Target, a bacterial HTH arsR-type domain-containing protein: MEEIKYEEEITDLADLFKIFGDSTRLKILYVLMKKEKNVTEITDDLNMTQSAVSHSLRILKTNKLVSARREGKAVYYSLADDHVKTIIAMGKEHIEED

Starting design, a 79-residue minibinder: SREEEAWRALKEAVGLALDAFKALNNEEITEEERRRALEMLRRAIEMLERVMREMPPSSKIRQTARFLYRMLRRVLAEQ

Co-folded model of the target and the binder:
Amino acid sequence: MEEIKYEEEITDLADLFKIFGDSTRLKILYVLMKKEKNVTEITDDLNMTQSAVSHSLRILKTNKLVSARREGKAVYYSLADDHVKTIIAMGKEHIEED
Amino acid sequence: SREEEAWRALKEAVGLALDAFKALNNEEITEEERRRALEMLRRAIEMLERVMREMPPSSKIRQTARFLYRMLRRVLAEQ
């Protein structure tokens, strides 16, 4: 019996389009490149509201591009794995070359 | 070198995919613009296939290419 294919984990292509086509979400992924950060740190880096950042982080987490861990009362976000880091770094270079 | 060429191909494929997704995410996309975006995805897929064929299974470049390849194949198949 074959295991369930990975397709079920990435079934909502509209969310994937929003992730890669949305420069705000790419900016969030970029600020997480060096180290994990909580929502306040991300909002400060990007000069955005906590509501907007939290919304984007939920989408990124649902699509398995970021991970979250709890430390005390704070929740810290990081990029999910090295493949994500590589793709984000290349995407950033592409966006910035113009 | 082979690894440098694979890295360059992966980077170009990511750029093509981002450009295509930006176009497809446009609410007012024309049919011609949509067709061009899908062609960019097909070209990116071809580049990723080459990386996957030429690099060892254990290489991170190949594994990253396979991840992006599967995502782009799904997008293209549903168009």

The site is a largely hydrophobic, helical surface that includes the target's Leu13, Leu16, Phe17, Phe20, Ile87 and Met90, along with the polar Asp82, His83, Thr86, Glu93 and His94. The binder meets it with helices 1 and 3. All structures and binding effects here are model predictions, not experimental findings. Each design edits the baseline, the best binder so far, which at first is the starting design.

The first design combines L10V, F21L and T64A, and underperforms the baseline in silico, with no reliable pose. In helix 1, Leu10 lies against target Met90 and Phe21 against target Phe17 and Phe20. In helix 3, Thr64 hydrogen-bonds to target His83. All three side chains shrink and the hydroxyl goes, so both packing and polar contact may suffer.

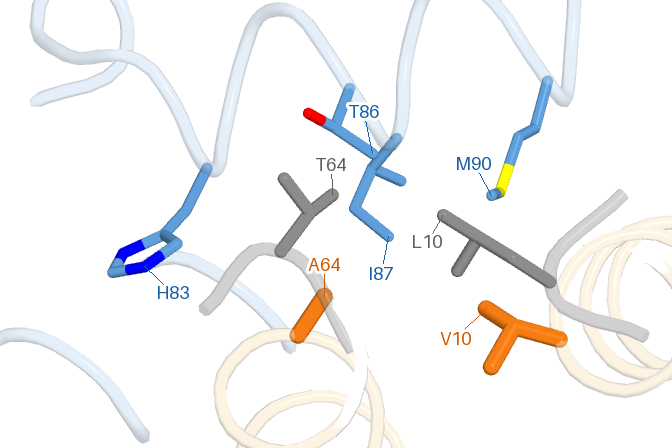
T64A and L10V near target His83, Thr86, Ile87 and Met90, with old side chains gray, new ones orange and target residues blue. The close-ups each come from a single predicted structure, whose polar contacts are dashed; the text counts only contacts that most of the models share.

With V14L, F21Y and E78R, the design also underperforms. No dependable pose emerges. Leucine adds bulk where Val14 meets target Met90, and tyrosine brings a hydroxyl to the target's nonpolar Phe17 and Phe20. Either could cost more than changing Glu78, which has no steady target contact.

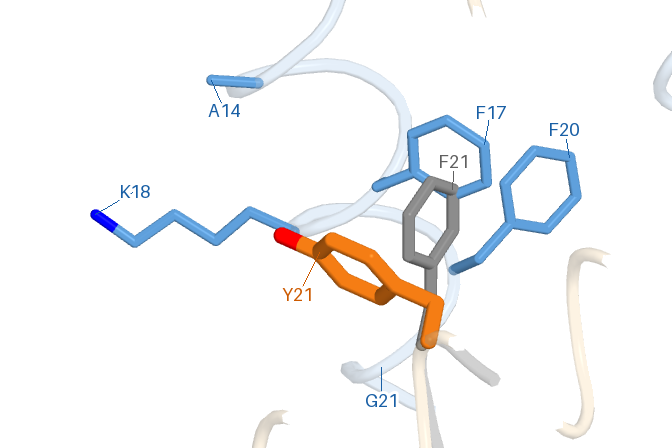
F21Y beside target Phe17, Lys18, Phe20 and Gly21.

L10V, K11Q and R70Y together perform about level with the baseline. The pose shifts, but Val10 and Gln11 both still touch target Met90, and a hydrogen bond replaces Lys11's salt bridge to target Glu93. Neither residue at position 70 holds a contact. Since valine is tolerated here, F21L or T64A is the likelier problem in the first design.

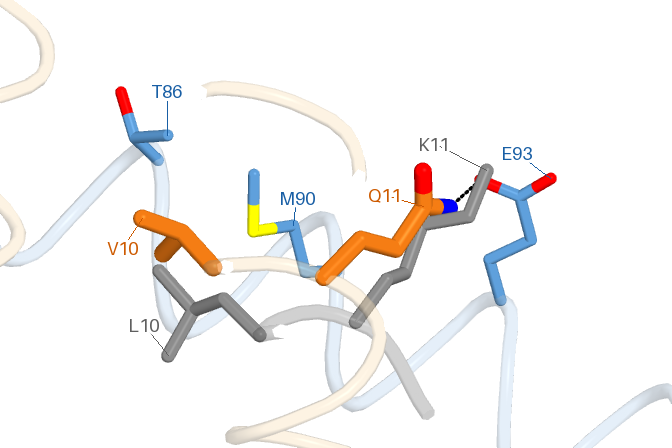
K11Q and L10V with target Thr86, Met90 and Glu93.

Pairing G15Q with E78V gives a design that underperforms in silico and has no trustworthy pose. The backbone of Gly15 hydrogen-bonds to target His94, an approach so close that a side chain may not fit. Glu78 has no regular target partner to lose.

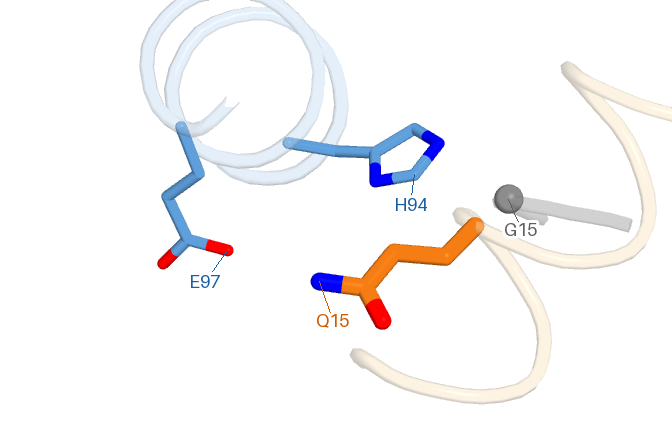
G15Q near target His94 and Glu97.

The design carrying K11M and D19P underperforms too, and its placement is uncertain. Methionine cannot keep Lys11's salt bridge to target Glu93. Proline gives up the Asp19 side chain, a hydrogen-bond partner for target His94, and probably distorts helix 1.

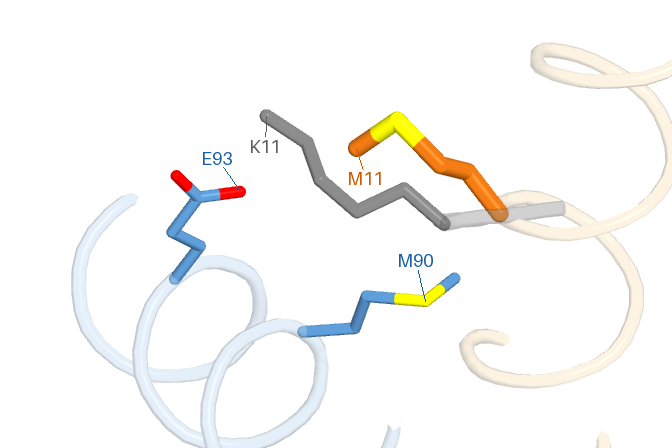
K11M beside target Met90 and Glu93.

L10Y plus G15H underperforms the baseline, again without a credible pose. Both edits put rings where helix 1 runs close to the target, at Met90 and His94 respectively, so crowding is a plausible cause.

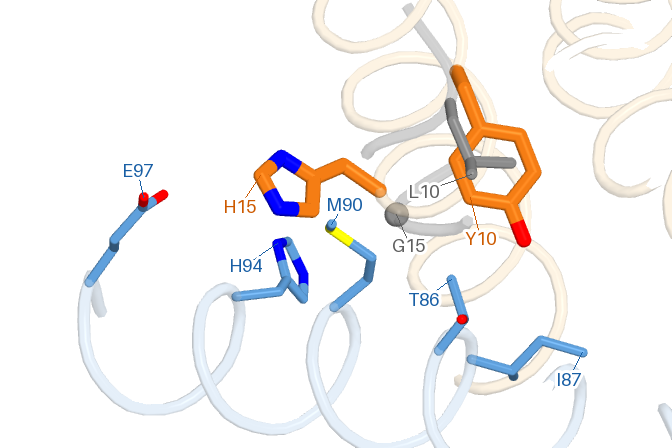
G15H and L10Y near target Ile87, Met90 and His94.

After L18F and D19N, performance in silico is essentially unchanged. Leu18 rests against target Phe20, Gly91 and His94, whereas Phe18 reaches target Leu16, Gly91 and Ile95, trading one packing arrangement for another. Asn19 keeps the hydrogen bond to target His94, which suggests that the bond needs no negative charge.

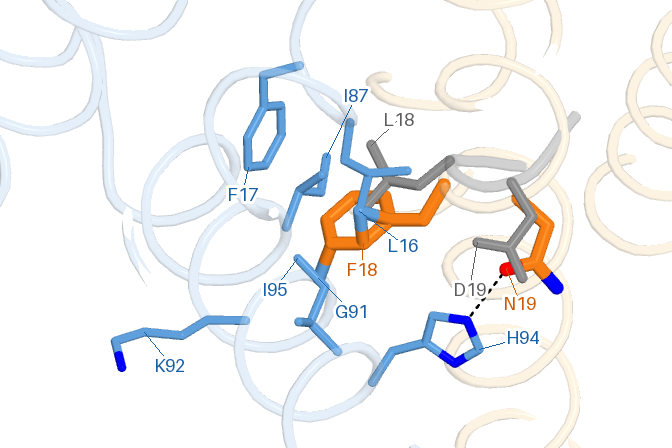
L18F and D19N with target Leu16, Gly91, His94 and Ile95.

L10Y returns alongside D19E, and the design underperforms, with no convincing pose. Tyrosine may again be too large beside target Met90, although lengthening the acid that bonds to target His94 could also contribute.

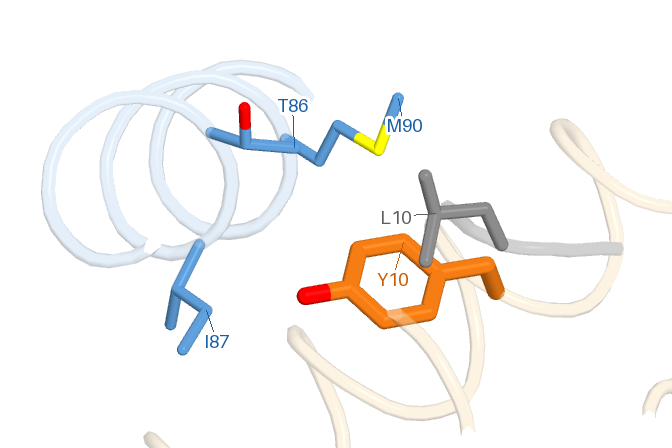
L10Y near target Thr86, Ile87 and Met90.

Combining K11L, L18R and F21M underperforms in silico and leaves the binder's position unresolved. Leucine removes the salt bridge to target Glu93, arginine brings charge to the packing around target Phe20, and methionine replaces the ring against target Phe17 and Phe20. Any of these could be responsible.

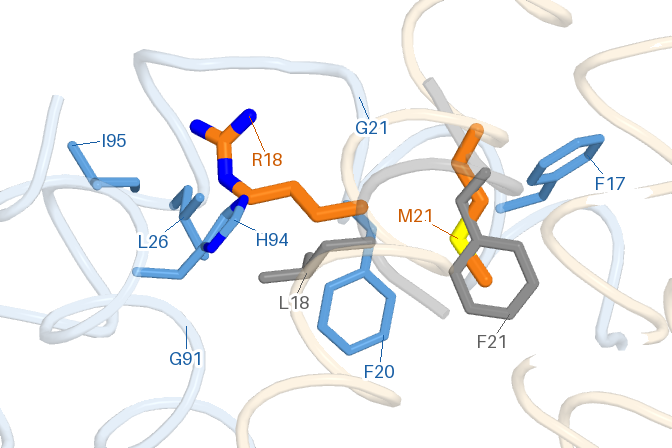
L18R and F21M near target Phe17, Phe20, Gly91 and His94.

With G15Y and T64L, the result underperforms the baseline and lacks a reliable pose. Tyrosine may obstruct the close approach to target His94. Leucine is larger than Thr64, which sits against target His83, Thr86 and Ile87, and has no hydroxyl to offer that histidine.

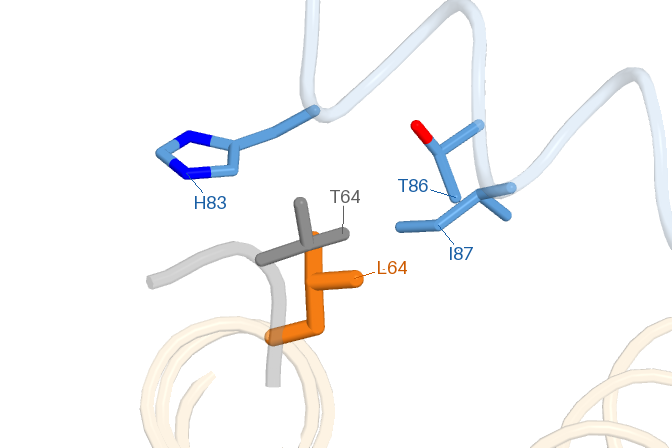
T64L beside target His83, Thr86 and Ile87.

G15L, R70S and R74F make a design that underperforms in silico. Its pose is also uncertain. Besides filling the space at Gly15, it puts a rigid ring in place of helix 3's flexible Arg74, which lies along target Ile10 and Leu13. Arg70 has no steady contact, making it a weaker suspect.

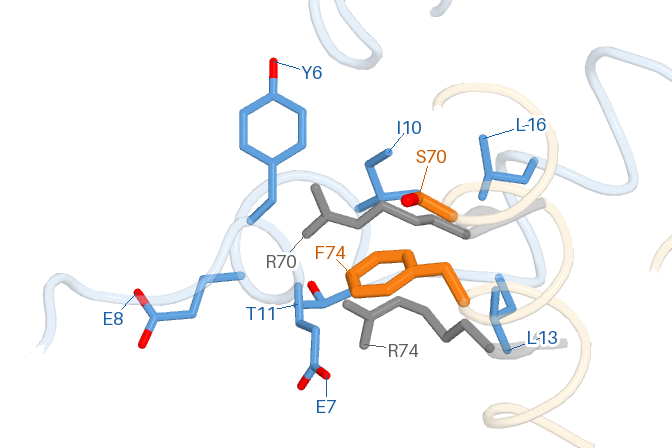
R74F and R70S near target Ile10, Leu13 and Leu16, with the variant laid onto the earlier design's pose.

Q63G and V75A, both in helix 3, outperform the baseline in silico and are carried forward. Position 63 only grazes target His83 before and after, while Ala75 gives up valine's contact with target Phe17. The pose shifts: the binder's Leu68 and Met71 now meet Phe17, and Met71 leaves target Phe20. Smaller side chains may let the helix settle differently, though neither edit is tested alone.

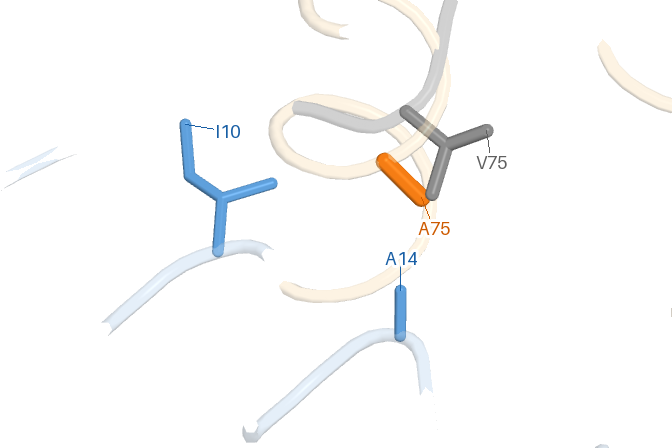
V75A near target Ile10 and Ala14, with the old binder laid onto the new pose.

Adding M71I and L72A outperforms that baseline by a wide margin, and both edits stay. Met71 touches target Leu13, Leu16 and Phe17, whereas Ile71 meets Leu16, Phe17 and Phe20. Ala72 loses leucine's glancing contact with Phe17.

As the pose shifts again, the binder's Phe21 and Phe67 gain packing against target Phe20, and its Asn25 hydrogen-bonds to the backbone of target Lys18. A compact, branched residue with a smaller neighbor seems to fit this hydrophobic patch better. The gain comes even though binder Lys11 loses its salt bridge to target Glu93 and binder Leu68 leaves target Phe17.

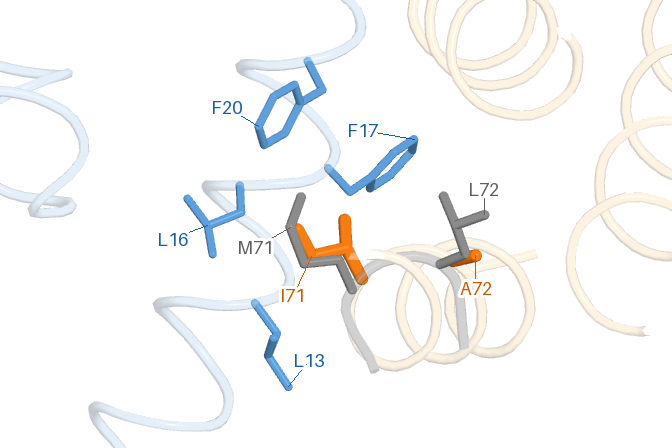
M71I and L72A with target Leu13, Leu16, Phe17 and Phe20, the old binder laid onto the new pose.

On this baseline, L10K with F21Y underperforms badly in silico, yielding no dependable pose. Lysine puts a charge against target Met90, and tyrosine again adds a hydroxyl near target Phe17 and Phe20. Both make nonpolar contacts more polar, which may explain the loss.

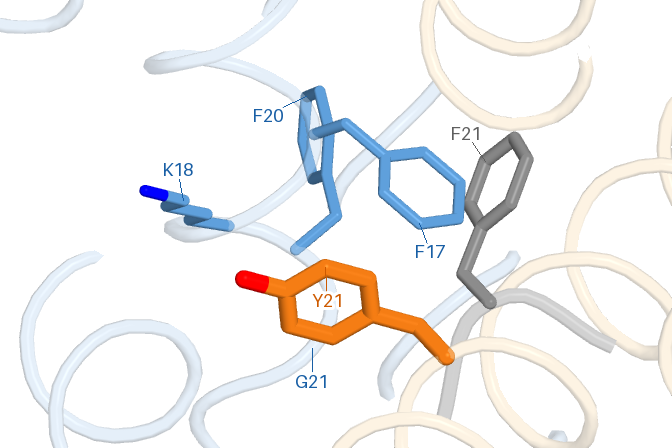
F21Y near target Phe17, Lys18, Phe20 and Gly21.

The design with K11Q, K60L and F67Y underperforms by a large margin. Phe67 nestles among target Phe20, His83, Val84 and Ile87, but Tyr67 meets target Leu13 instead, perhaps because its hydroxyl is hard to bury. The binder's Val14, Asn25 and Thr64 lose contacts as well. Gln11 gains a hydrogen bond to the backbone of target Met90 and Leu60 packs against target Asp82, so F67Y is the likeliest cause, though it is not isolated.

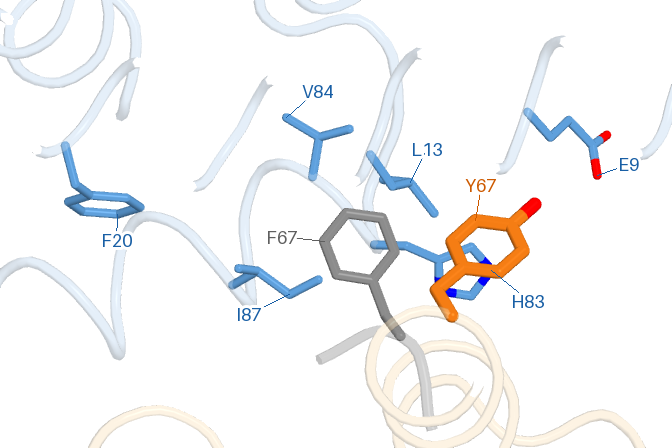
F67Y with target Leu13, Phe20, His83, Val84 and Ile87.

W7E, K60H and L76K together outperform the baseline in silico and become part of it. Lys60 only brushes target His83, while His60 packs against target Asp82 and His83 and hydrogen-bonds to target Thr86. A polar ring appears to suit this polar edge. Binder Arg74 also gains a hydrogen bond to the backbone of target Ile10. Glu7 surrenders most of tryptophan's packing against target Thr86 and Met90, and position 76 has no steady contact either way, so the contacts do not reveal what those two edits contribute.

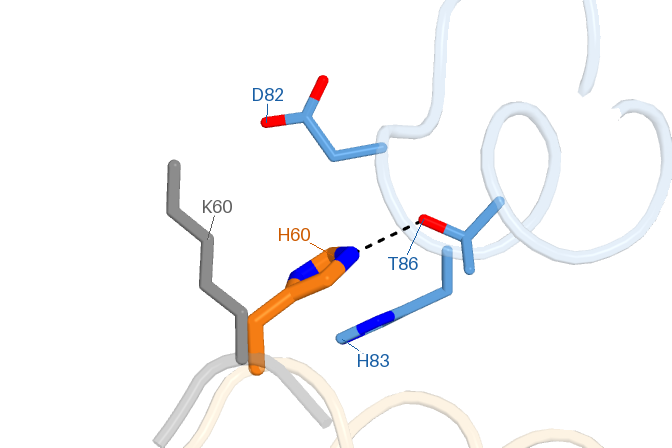
K60H beside target Asp82, His83 and Thr86.

With E7L, D19E and A75P, the design heavily underperforms in silico. Leu7 remains marginal at target Met90, and Glu19 keeps the hydrogen bond to target His94. Ala75 touches target Phe17 in the current baseline, but Pro75 does not, and it may bend helix 3. The pose shifts and, despite new contacts elsewhere, the binder's Val14, Phe21 and Leu24 lose target Ile87, Phe20 and Phe17 respectively.

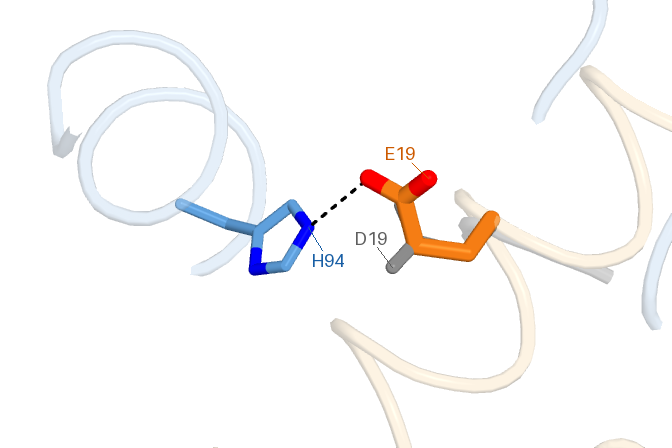
D19E beside target His94, with the old binder laid onto the new pose.

L10I, G15V and F21R produce a design that underperforms severely and has no credible pose. Isoleucine is a mild change beside target Met90. More probably, valine crowds target His94, or arginine's charge is poorly accommodated by target Phe17 and Phe20.

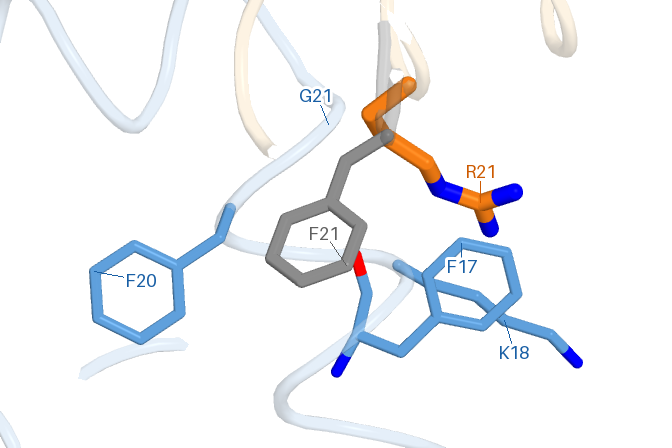
F21R near target Phe17, Lys18, Phe20 and Gly21, with the variant laid onto the earlier design's pose.

The best design carries W7E, K60H, Q63G, M71I, L72A, V75A and L76K. It far outperforms the starting design in silico, and its interface is confidently predicted.

Final sequence: SREEEAERALKEAVGLALDAFKALNNEEITEEERRRALEMLRRAIEMLERVMREMPPSSHIRGTARFLYRIARRAKAEQ

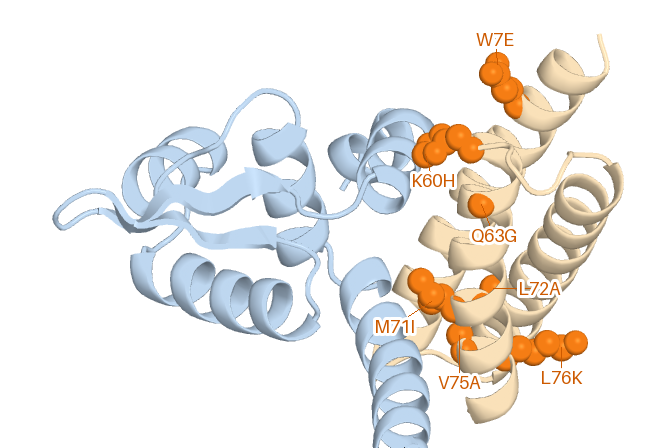
The final complex, with the target pale blue, the binder pale orange and side chains that differ from the start as orange spheres.

Against this target, the predictions favor a hydrophobic center with polar contacts around it. The binder's Phe21, Phe67 and Ile71 all meet target Phe20 and between them cover target Leu16, Phe17, Val84 and Ile87. Binder Leu18, Leu24 and Leu68 add to that packing, and small residues at 72 and 75 accompany the improved poses. Target Met90 is served by modest aliphatic side chains at binder positions 10 and 14.

At the edges, the models favor His60 and Thr64 for hydrogen bonds to target Thr86 and His83, and an aspartate or asparagine at 19 for target His94. In the final model, binder Asn25 and Arg74 bond to the target's backbone, while binder Lys22 and Arg70 form salt bridges with target Asp98 and Glu9. The salt bridge from binder Lys11 appears dispensable.

The predictions argue against adding a side chain at binder Gly15, replacing Phe21, placing tyrosine at 10 or 67, putting charge at 10 or 18, removing the Thr64 hydroxyl, or introducing proline into either contact helix. Each of these is seen only alongside other edits, and the warnings at Gly15 and Phe21 recur most consistently.